Client: The target is the cAMP-binding domain of a Micromonospora protein, either a CRP or a regulatory subunit of cAMP-dependent protein kinases.

Target sequence: MSSRTEDANRMPAWWSRASFAGRLSDADRASLLRIGGRQEFPSTHPLIRQGDRGRHLLLLTTGQARIMVEGSRRGPQGIALRYAGDLVGELSYLDDGPRSASVVAVGPVVVRHIPAEAFDQYLRHHPAAHRPFARLLADRLRAADRRTVTASYDTTTRVAAVLADLTVLTDDELVAHTTQRELAQLVDASQISVHRALRRLAHLGLVATRHGSIVIVDEVGLGRIAGSPAESIT

Starting minibinder: MSKEEEEEFEFFEALLEILKLTLKALKNGNFDGSDEMDKKADQIKHDPELSRLANYLKSVYKSIKEKRKKKKKKKK

The predicted pose of the binder on its target:
């Protein structure tokens, strides 16, 4: 096992081809990183609060954040993770509506706080960023749509779908950073049912459970159980 | 902004409108903009890359609409 003294050289997802920043050319990305202002947040601090007004965007440059939605029965529910290279706040930028979710730091986070007007100018001066931004929005809406399907499936299918949505590359492993208690909230099921579902998925060779996380052993197989098509990005 | 840049931005604005209509469908179950969705998709169908993205967005919108119809049938 290698030393972690060089953690900055092993940052997962910072320039992921799936993130907004990762889809940009080097020149467009460099320009993006120069707009707005740097802000830091300690772990657990909300970067954005659900219900607030504001059209600004945040670009994560270091660390990760969890997207949280208030549930009426179970309190806040985590619905997604975001990593370096990801934008957050994009839906209120798009429609000028109240923030639809909270964005909460998981560990220390550094962002660029990008005013809406600065991002407007960026898009006007960088037309090659238009398709990546539209694709980001479409992917976020598709992920939200897939979550509404989970209410009609059995618990194993619903757990598989949530894990597929939460999977990220971390230290050369595919990992969903969530607990069984959080999964129970996300799929609206008992912890006993979620534990049973995870054992079934592990028996099928699709996942492996750890404290505080779940390793995705077979991403394609997990997607088949989830009822989600294989990667739709071309 | 040149004339070519203005046209490219207009196509981007059509994409954004498609996304706004999809967001309304997702948040509120509001499908009143289905004709506008088709109109905006027609504006950008001439470019292969724009067509691929528009088709992807239309598939998301359609999926939301069908799921809302199934939910209504089950509640009856």
């Amino acid at each position: 096992m290698s030393s972690r003294t060089e953690d900055a050289n092993r940052m997962p997802a910072w320039w992921s081809r799936a993130s907004f920043a990762g889809r940009l050319s080097d020149a467009d990305r460099a320009s993006l990183l120069r707009i707005g202002g740097r802000q830091e947040f300690p772990s657990t601090h909300p970067l954005i609060r659900q219900g607030d007004r504001g059209r600004h965007l945040l670009l994560l440059t270091t660390g990760q954040a969890r997207i949280m939605v208030e549930g009426s029965r179970r309190g806040p529910q985590g619905i997604a993770l975001r990593y370096a290279g990801d934008l957050v706040g994009e839906l209120s930028y798009l429609d000028d509506g109240p923030r639809s979710a909270s964005v909460v730091a998981v560990g220390p986070v550094v962002v660029r706080h990008i005013p809406a007007e600065a991002f407007d100018q960026y898009l006007r001066h960088h037309p090659a960023a238009h398709r990546p931004f539209a694709r980001l929005l479409a992917d976020r809406l598709r992920a939200a749509d897939r979550r509404t399907v989970t209410a009609s499936y059995d618990t194993t299918t619903r757990v598989a779908a949530v894990l597929a949505d939460l999977t990220v590359l971390t230290d050369d492993e595919l990992v969903a950073h969530t607990t069984q208690r959080e999964l129970a909230q996300l799929v609206d099921a008992s912890q006993i049912s979620v534990h049973r579902a995870l054992r079934r998925l592990a028996h099928l060779g699709l996942v492996a459970t750890r404290h505080g996380s779940i390793v995705i052993v077979d991403e394609v197989g997990l997607g088949r159980i989830a009822g989600s098509p294989a990667e739709s990005i071309t | 902004m040149s004339k070519e840049e203005e046209e490219e931005f207009e196509f981007f604005e059509a994409l954004l409108e498609i996304l706004k209509l999809t967001l309304k469908a997702l948040k509120n179950g509001n499908f009143d903009g289905s004709d506008e969705m088709d109109k905006k998709a027609d504006q950008i169908k001439h470019d292969p890359e724009l067509s691929r993205l528009a088709n992807y967005l239309k598939s998301v919108y359609k999926s939301i609409k069908e799921k809302r119809k199934k939910k209504k049938k089950k509640k009856k």

Consultant: Every structure and every effect on binding here comes from computation, not experiment.

Client: Is Asp38Leu in the binder good or bad news for binding?

Consultant: Very bad news, by prediction. Asp38 sits in the binder's second helix with no lasting target contact, yet the variant cannot be placed reliably on the target. The contacts don't explain this; losing a charge there might disturb the binder's own fold.

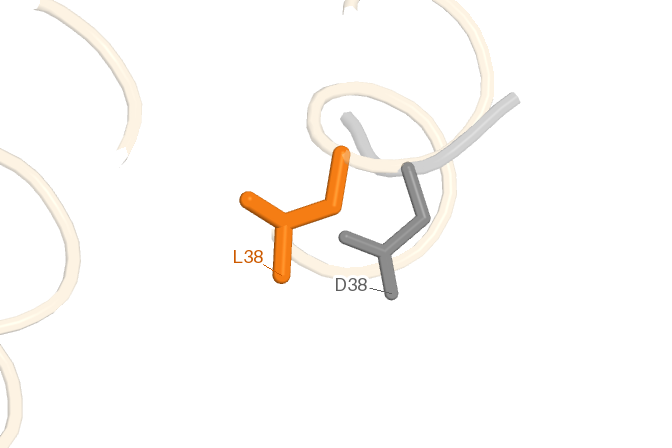
Asp38Leu laid onto the earlier pose, with the old side chain gray, the new one orange, and no target residue (blue in other close-ups) near enough to draw. Only one of the repeated predictions is pictured each time, with dashes for its possible hydrogen bonds; the description keeps to bonds found in a majority of the models.

Client: Suppose Leu53Tyr were introduced. What would happen to binding?

Consultant: It would probably weaken greatly. Leu53, in the binder's third helix, rests against target Ala134, whereas tyrosine lies against Arg135 and Ala138. Despite new contacts elsewhere, binder Leu19 loses target Ala134 and Ala138, and binder Leu23 loses target Leu141. The large ring may be prying the first helix from its seat.

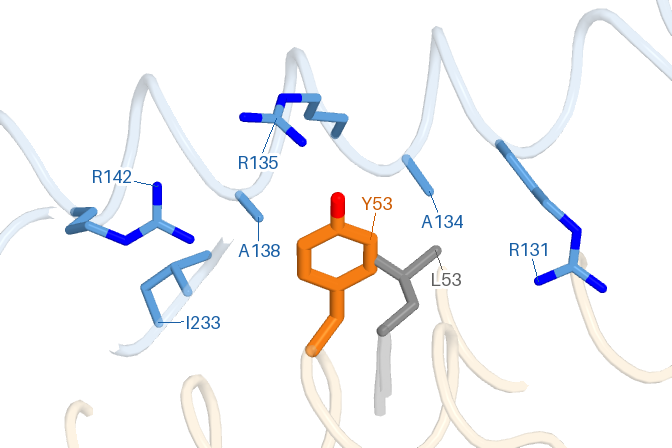
Leu53Tyr with target Ala134, Arg135 and Ala138.

Client: Is the effect of Leu15Ala on affinity positive, negative or null?

Consultant: Strongly negative in the prediction. Leu15, in the first helix, only grazes target Ala134, but with alanine no dependable binding arrangement emerges. So faint a contact hardly accounts for that; perhaps some hydrophobic bulk here supports the binder's helices.

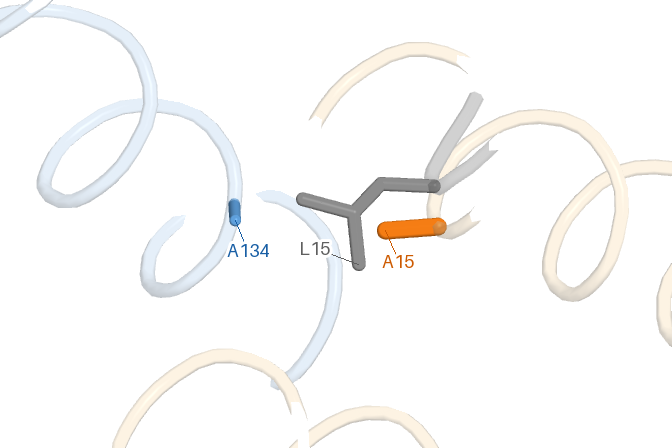
Leu15Ala with target Ala134.

Client: Describe how the Phe12Tyr variant binds compared with the running best.

Consultant: It is predicted to bind far more weakly. Phe12, also in the first helix, nestles among target Leu123, His130 and Phe133, while the variant has no trustworthy docked position. Tyrosine adds only a hydroxyl, which suggests a snug, largely nonpolar site with little room for it.

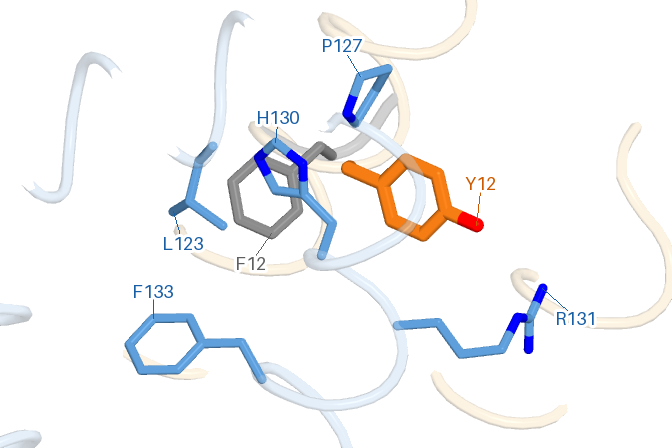
Phe12Tyr with target Leu123, His130 and Phe133.

Client: What happens to binding if we go with Phe9Leu?

Consultant: Predicted binding gets much weaker. One helical turn from Phe12, the binder's Phe9 lies against target Arg124 and His130. With leucine, the binder's placement becomes uncertain. A flat aromatic face can stack against arginine and histidine, and a smaller, branched side chain is probably a poor substitute.

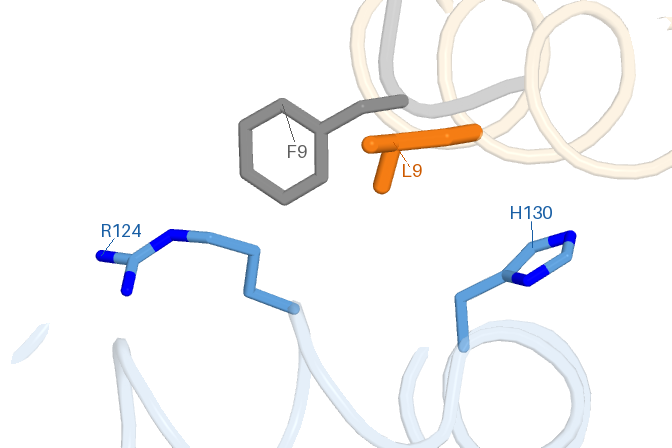
Phe9Leu with target Arg124 and His130.

Client: Rate Phe12Met, Glu49Lys and Tyr56Lys together as a modification.

Consultant: Very harmful, the predictions say, leaving no reliable model of the complex. Besides removing the Phe12 ring, this alters the third helix, where Glu49 forms a salt bridge with target Arg131, and Tyr56 touches target Ala138 and Arg142 and hydrogen-bonds to Asp139. Lysines facing arginines could be repelled, but no single change can be blamed.

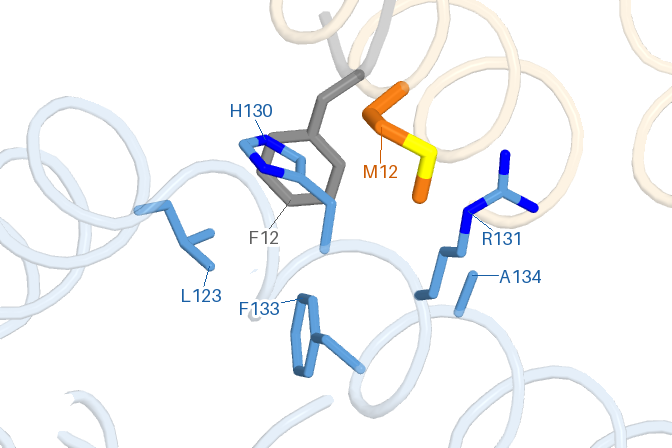
Phe12Met, one of the combined changes, with target Leu123, His130 and Phe133.

Client: Are Phe12Trp, Lys20Gly and Ser59Lys together good or bad news?

Consultant: Very bad news for predicted binding, and the docking is again unresolved. Tryptophan may crowd the site Phe12 fills. Glycine removes the Lys20 side chain that leans on target Leu94, and it tends to destabilize helices. Ser59, in the third helix, has no regular target partner. Their separate effects are unknown.

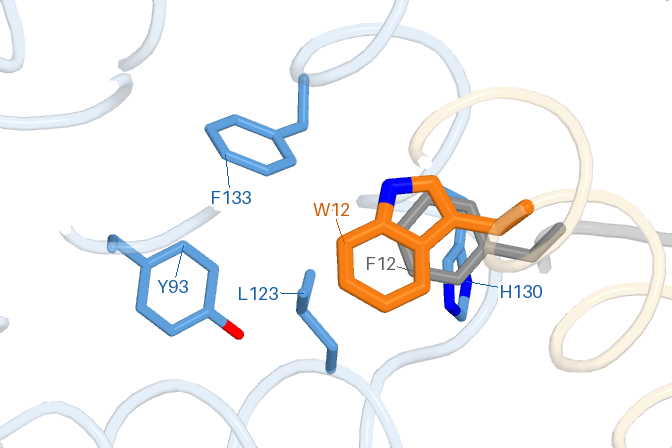
Phe12Trp, one of the combined changes, with target Tyr93, Leu123, His130 and Phe133.

Client: Suppose we introduce Glu8Arg, Phe9Tyr and Lys27Leu. What then?

Consultant: Binding would probably weaken sharply. In the first helix, Glu8's salt bridge to target Arg131 gives way to neighboring positive charges, and Lys27's bridge to target Asp95 disappears. Tyr9 keeps target Arg124 and His130 and adds Leu123, but binder Leu19 and Tyr56 both lose target Ala138. The broken charge pairs are plausible causes, though neither is isolated.

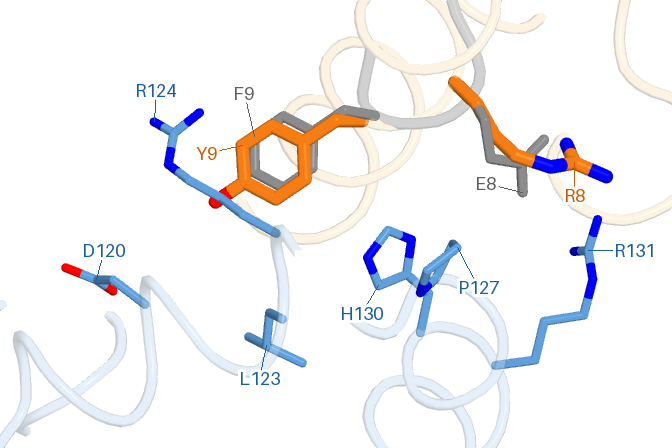
Phe9Tyr and Glu8Arg with target Leu123, Arg124, His130 and Arg131.

Client: Is the effect of Leu50Glu positive, negative or null?

Consultant: Negative, and the computed loss is large. Leu50, early in the third helix, lies against target Arg131. Glutamate might seem a natural partner, yet the variant finds no convincing fit. Binder Glu8, Asp47 and Glu49 already pair with that arginine, so position 50 probably serves better as a nonpolar surface for it to rest on.

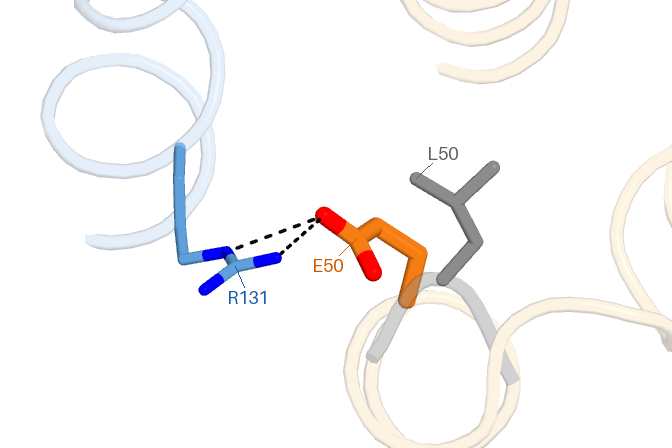
Leu50Glu with target Arg131.

Client: How does the Arg52Gln variant bind compared with the running best?

Consultant: More tightly, by prediction, so it replaces the starting design as the running best. Neither side chain at this third-helix position keeps a target contact, so the reason is unclear. Removing a positive charge might ease the approach to an arginine-rich surface.

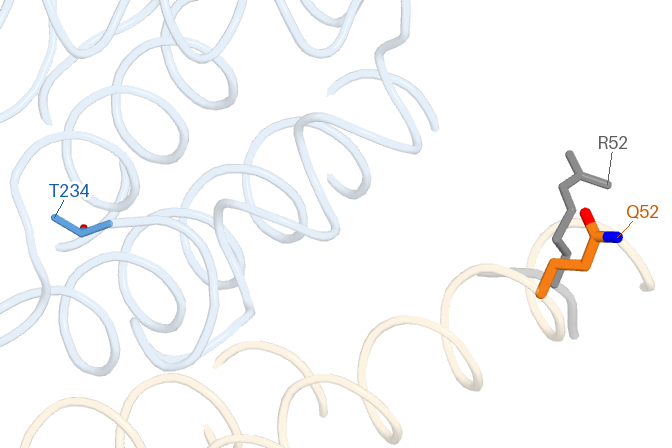
Arg52Gln with target Thr234.

Client: What happens if we go with Val60Ile?

Consultant: Predicted binding improves, and the change is kept alongside Gln52. Both valine and isoleucine sit against target Arg142 from the third helix. With the same partner, the extra carbon presumably fills the space beside the arginine's hydrocarbon stem more fully.

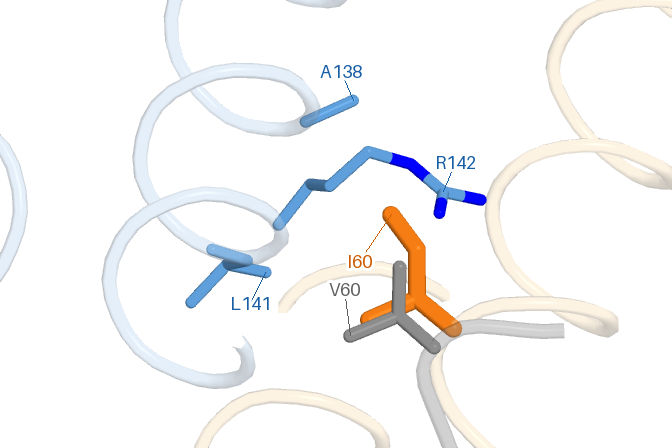
Val60Ile with target Ala138, Leu141 and Arg142.

Client: Rate Tyr56Leu as a modification.

Consultant: Neutral for binding, most likely, so Tyr56 stays. In the running best it touches target Arg135, Ala138 and Arg142 and hydrogen-bonds to Asp139. Leucine retains only Arg142. Apparently the ring and its hydrogen bond add little overall, a reminder that a well-connected residue can still be replaceable.

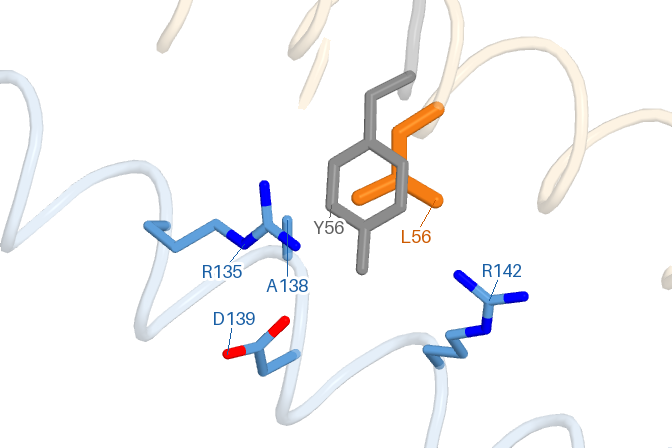
Tyr56Leu with target Arg135, Ala138, Asp139 and Arg142.

Client: Is Leu57Tyr good or bad news?

Consultant: Very bad news in the modelling. Leu57, in the third helix, meets target Ala138. Tyrosine keeps that contact, hydrogen-bonds to the alanine's backbone and reaches Leu141. However, binder Leu19 loses target Ala134 and Ala138, and binder Leu23 loses target Leu141. The same losses accompany Leu53Tyr, suggesting that a ring at either position displaces the first helix.

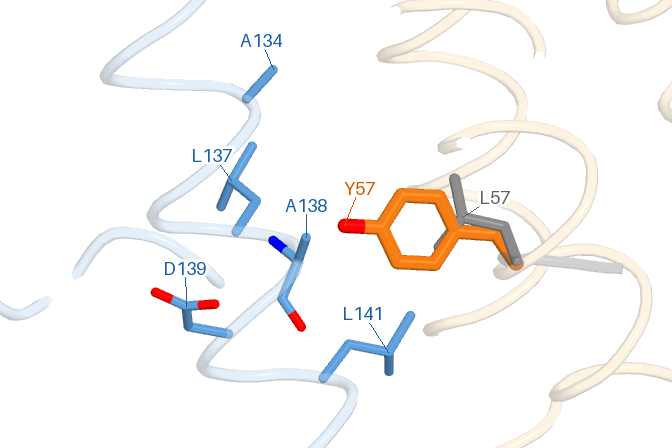
Leu57Tyr, with the old binder laid onto the new pose, beside target Ala134, Ala138 and Leu141.

Client: Suppose Lys74Asn were introduced. What would happen?

Consultant: Probably little change in binding, and it is not kept. Position 74 lies in the binder's lysine-rich end, where neither residue engages the target consistently, so there seems little to gain or lose.

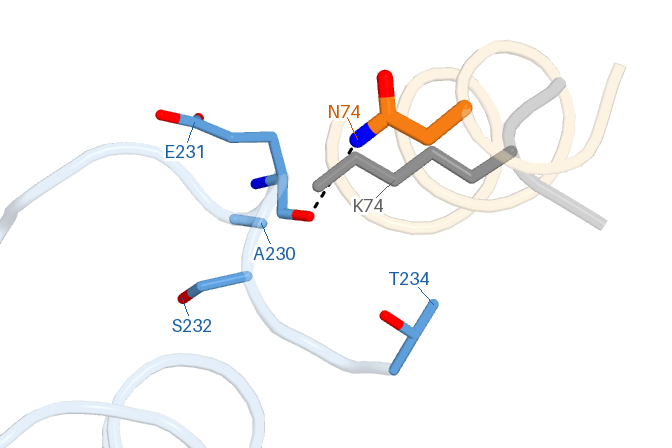
Lys74Asn with target Ala230, Glu231, Ser232 and Thr234.

Client: Is the effect of Glu8Tyr on affinity positive, negative or null?

Consultant: Heavily negative, as computed. Glu8 only brushes target Arg131 in the running best, yet with tyrosine the binder's position is in doubt. Glu8 forms a salt bridge there in the starting design, so its charge may matter even when the contact is loose. That would also fit the design containing Glu8Arg.

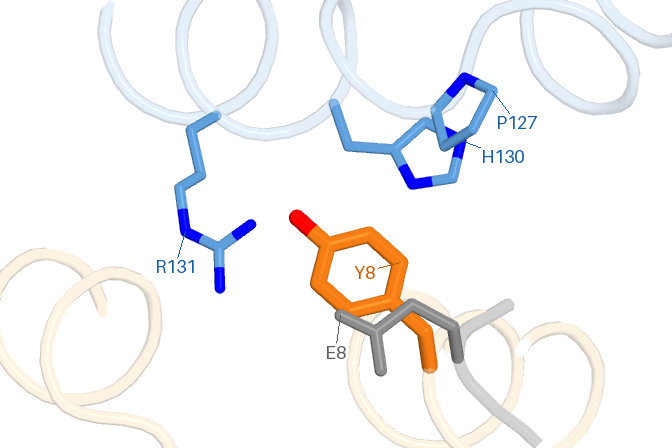
Glu8Tyr laid onto the earlier pose, with target Pro127, His130 and Arg131.

Client: Describe how the Leu53Ile variant binds compared with the running best.

Consultant: It is predicted to bind more tightly and becomes the running best. Leu53 by now contacts only target Arg135; isoleucine holds that and regains Ala134. The two are the same size, so branching nearer the backbone probably gives a closer fit without tyrosine's bulk.

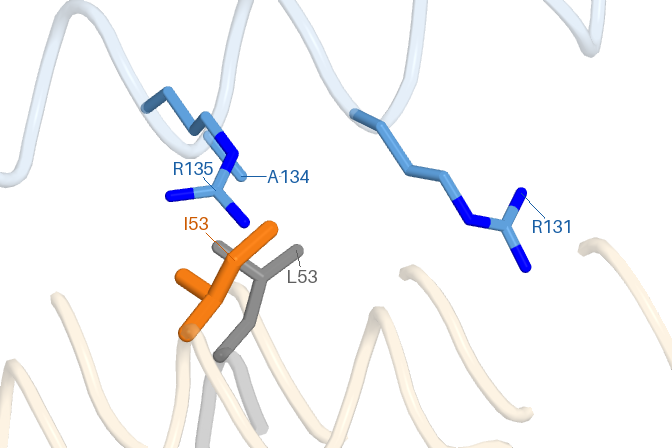
Leu53Ile with target Arg131, Ala134 and Arg135.

Client: What happens if we go with Leu15Val, Leu50Phe and Tyr56Glu?

Consultant: Predicted binding improves, and all three are carried forward. Glu56 trades tyrosine's contacts, including hydrogen bonds to target Asp139 and Arg142, for salt bridges with Arg135 and Arg142, although it sits near the like-charged Asp139. Phe50 maintains a nonpolar face against target Arg131. Val15 touches target Ala134 more lightly than leucine does, but retains more bulk than alanine. Elsewhere, binder Glu49 loses its salt bridge, and Ile60 replaces Ile64 against target Asp145. The new charge pairs offer an appealing explanation, but the gain belongs to the combination.

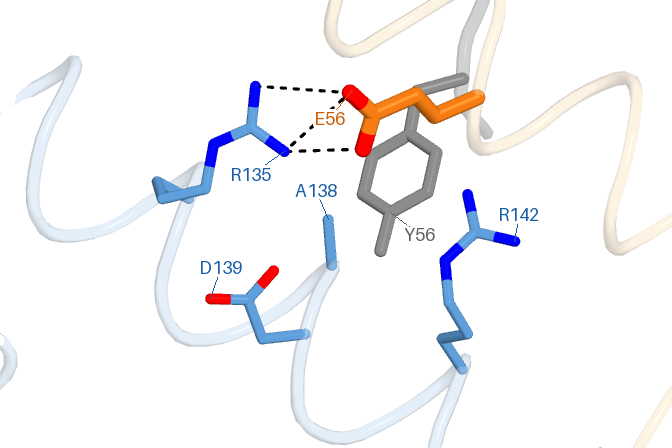
Tyr56Glu, one of the combined changes, with target Arg135, Ala138, Asp139 and Arg142.

Client: Rate Leu19Ala as a modification.

Consultant: Neutral for predicted binding, so Leu19 stays. From the first helix it covers target Ala134, Leu137 and Ala138, while alanine just skims Leu94, Leu137 and Leu141. Binder Ile60 gains target Leu141, Ile64 returns to target Asp145, and Glu49 recovers its salt bridge, which may compensate. It also suggests that Leu19's lost contacts in earlier designs signal a wider shift, rather than causing those setbacks alone.

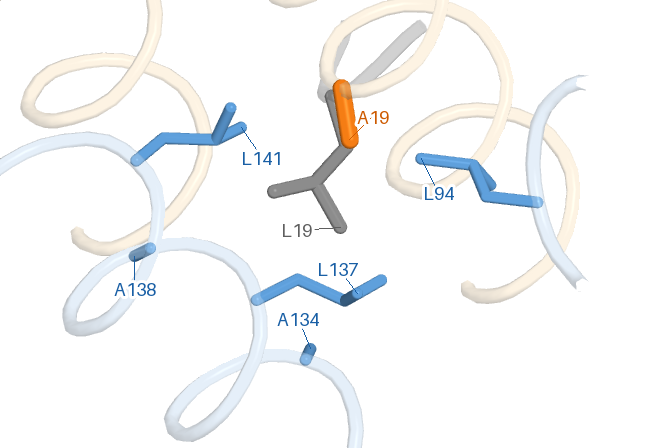
Leu19Ala with target Leu94, Ala134, Leu137, Ala138 and Leu141.

Client: Which design comes out best overall?

Consultant: The one carrying Leu15Val, Leu50Phe, Arg52Gln, Leu53Ile, Tyr56Glu and Val60Ile. It is predicted to bind far better than the starting design, with a confidently modelled interface.

Final sequence: MSKEEEEEFEFFEAVLEILKLTLKALKNGNFDGSDEMDKKADQIKHDPEFSQIANELKSIYKSIKEKRKKKKKKKK

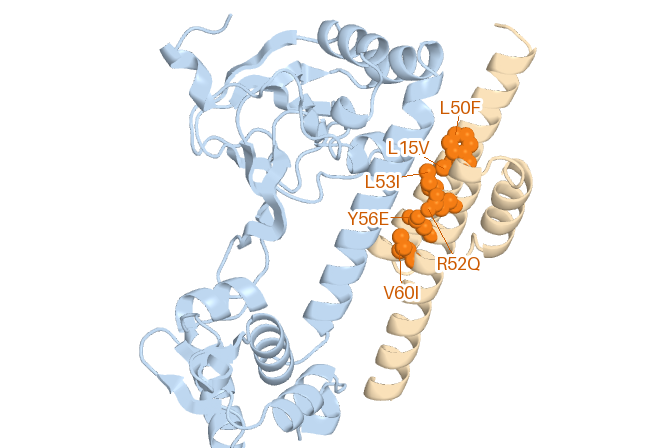
The final complex, with the target pale blue, the binder pale orange, and side chains that differ from the start as orange spheres.

Client: What does this target want from a binder?

Consultant: The predictions favor two helices presenting well-fitted nonpolar side chains, bordered by complementary charges. On the binder's first helix, they favor phenylalanine at 9 and 12, against target Leu123, Arg124, His130 and Phe133, and more bulk than alanine at 15. Binder Leu16, Leu19, Leu23 and Leu26 extend the nonpolar strip, though only Leu19 is varied, and it tolerates alanine.

On the third helix, they favor leucine or phenylalanine at 50, isoleucine at 53 and 60, and leucine at 57, facing the target stretch from Arg131 to Arg142. Neutral glutamine is preferred to arginine at 52. Position 56 is permissive, with glutamate bridging target Arg135 and Arg142 in the best design. That design also pairs binder Glu8 and Asp47 with target Arg131, binder Lys27 with target Asp95, and binder Ser63 and Lys67 with target Asp145.

The predictions argue against tyrosine at binder positions 8, 12, 53 and 57, leucine at 9 and 38, and glutamate at 50. Less certainly, since the evidence comes from combined changes, they discourage positive charges facing the target's arginines.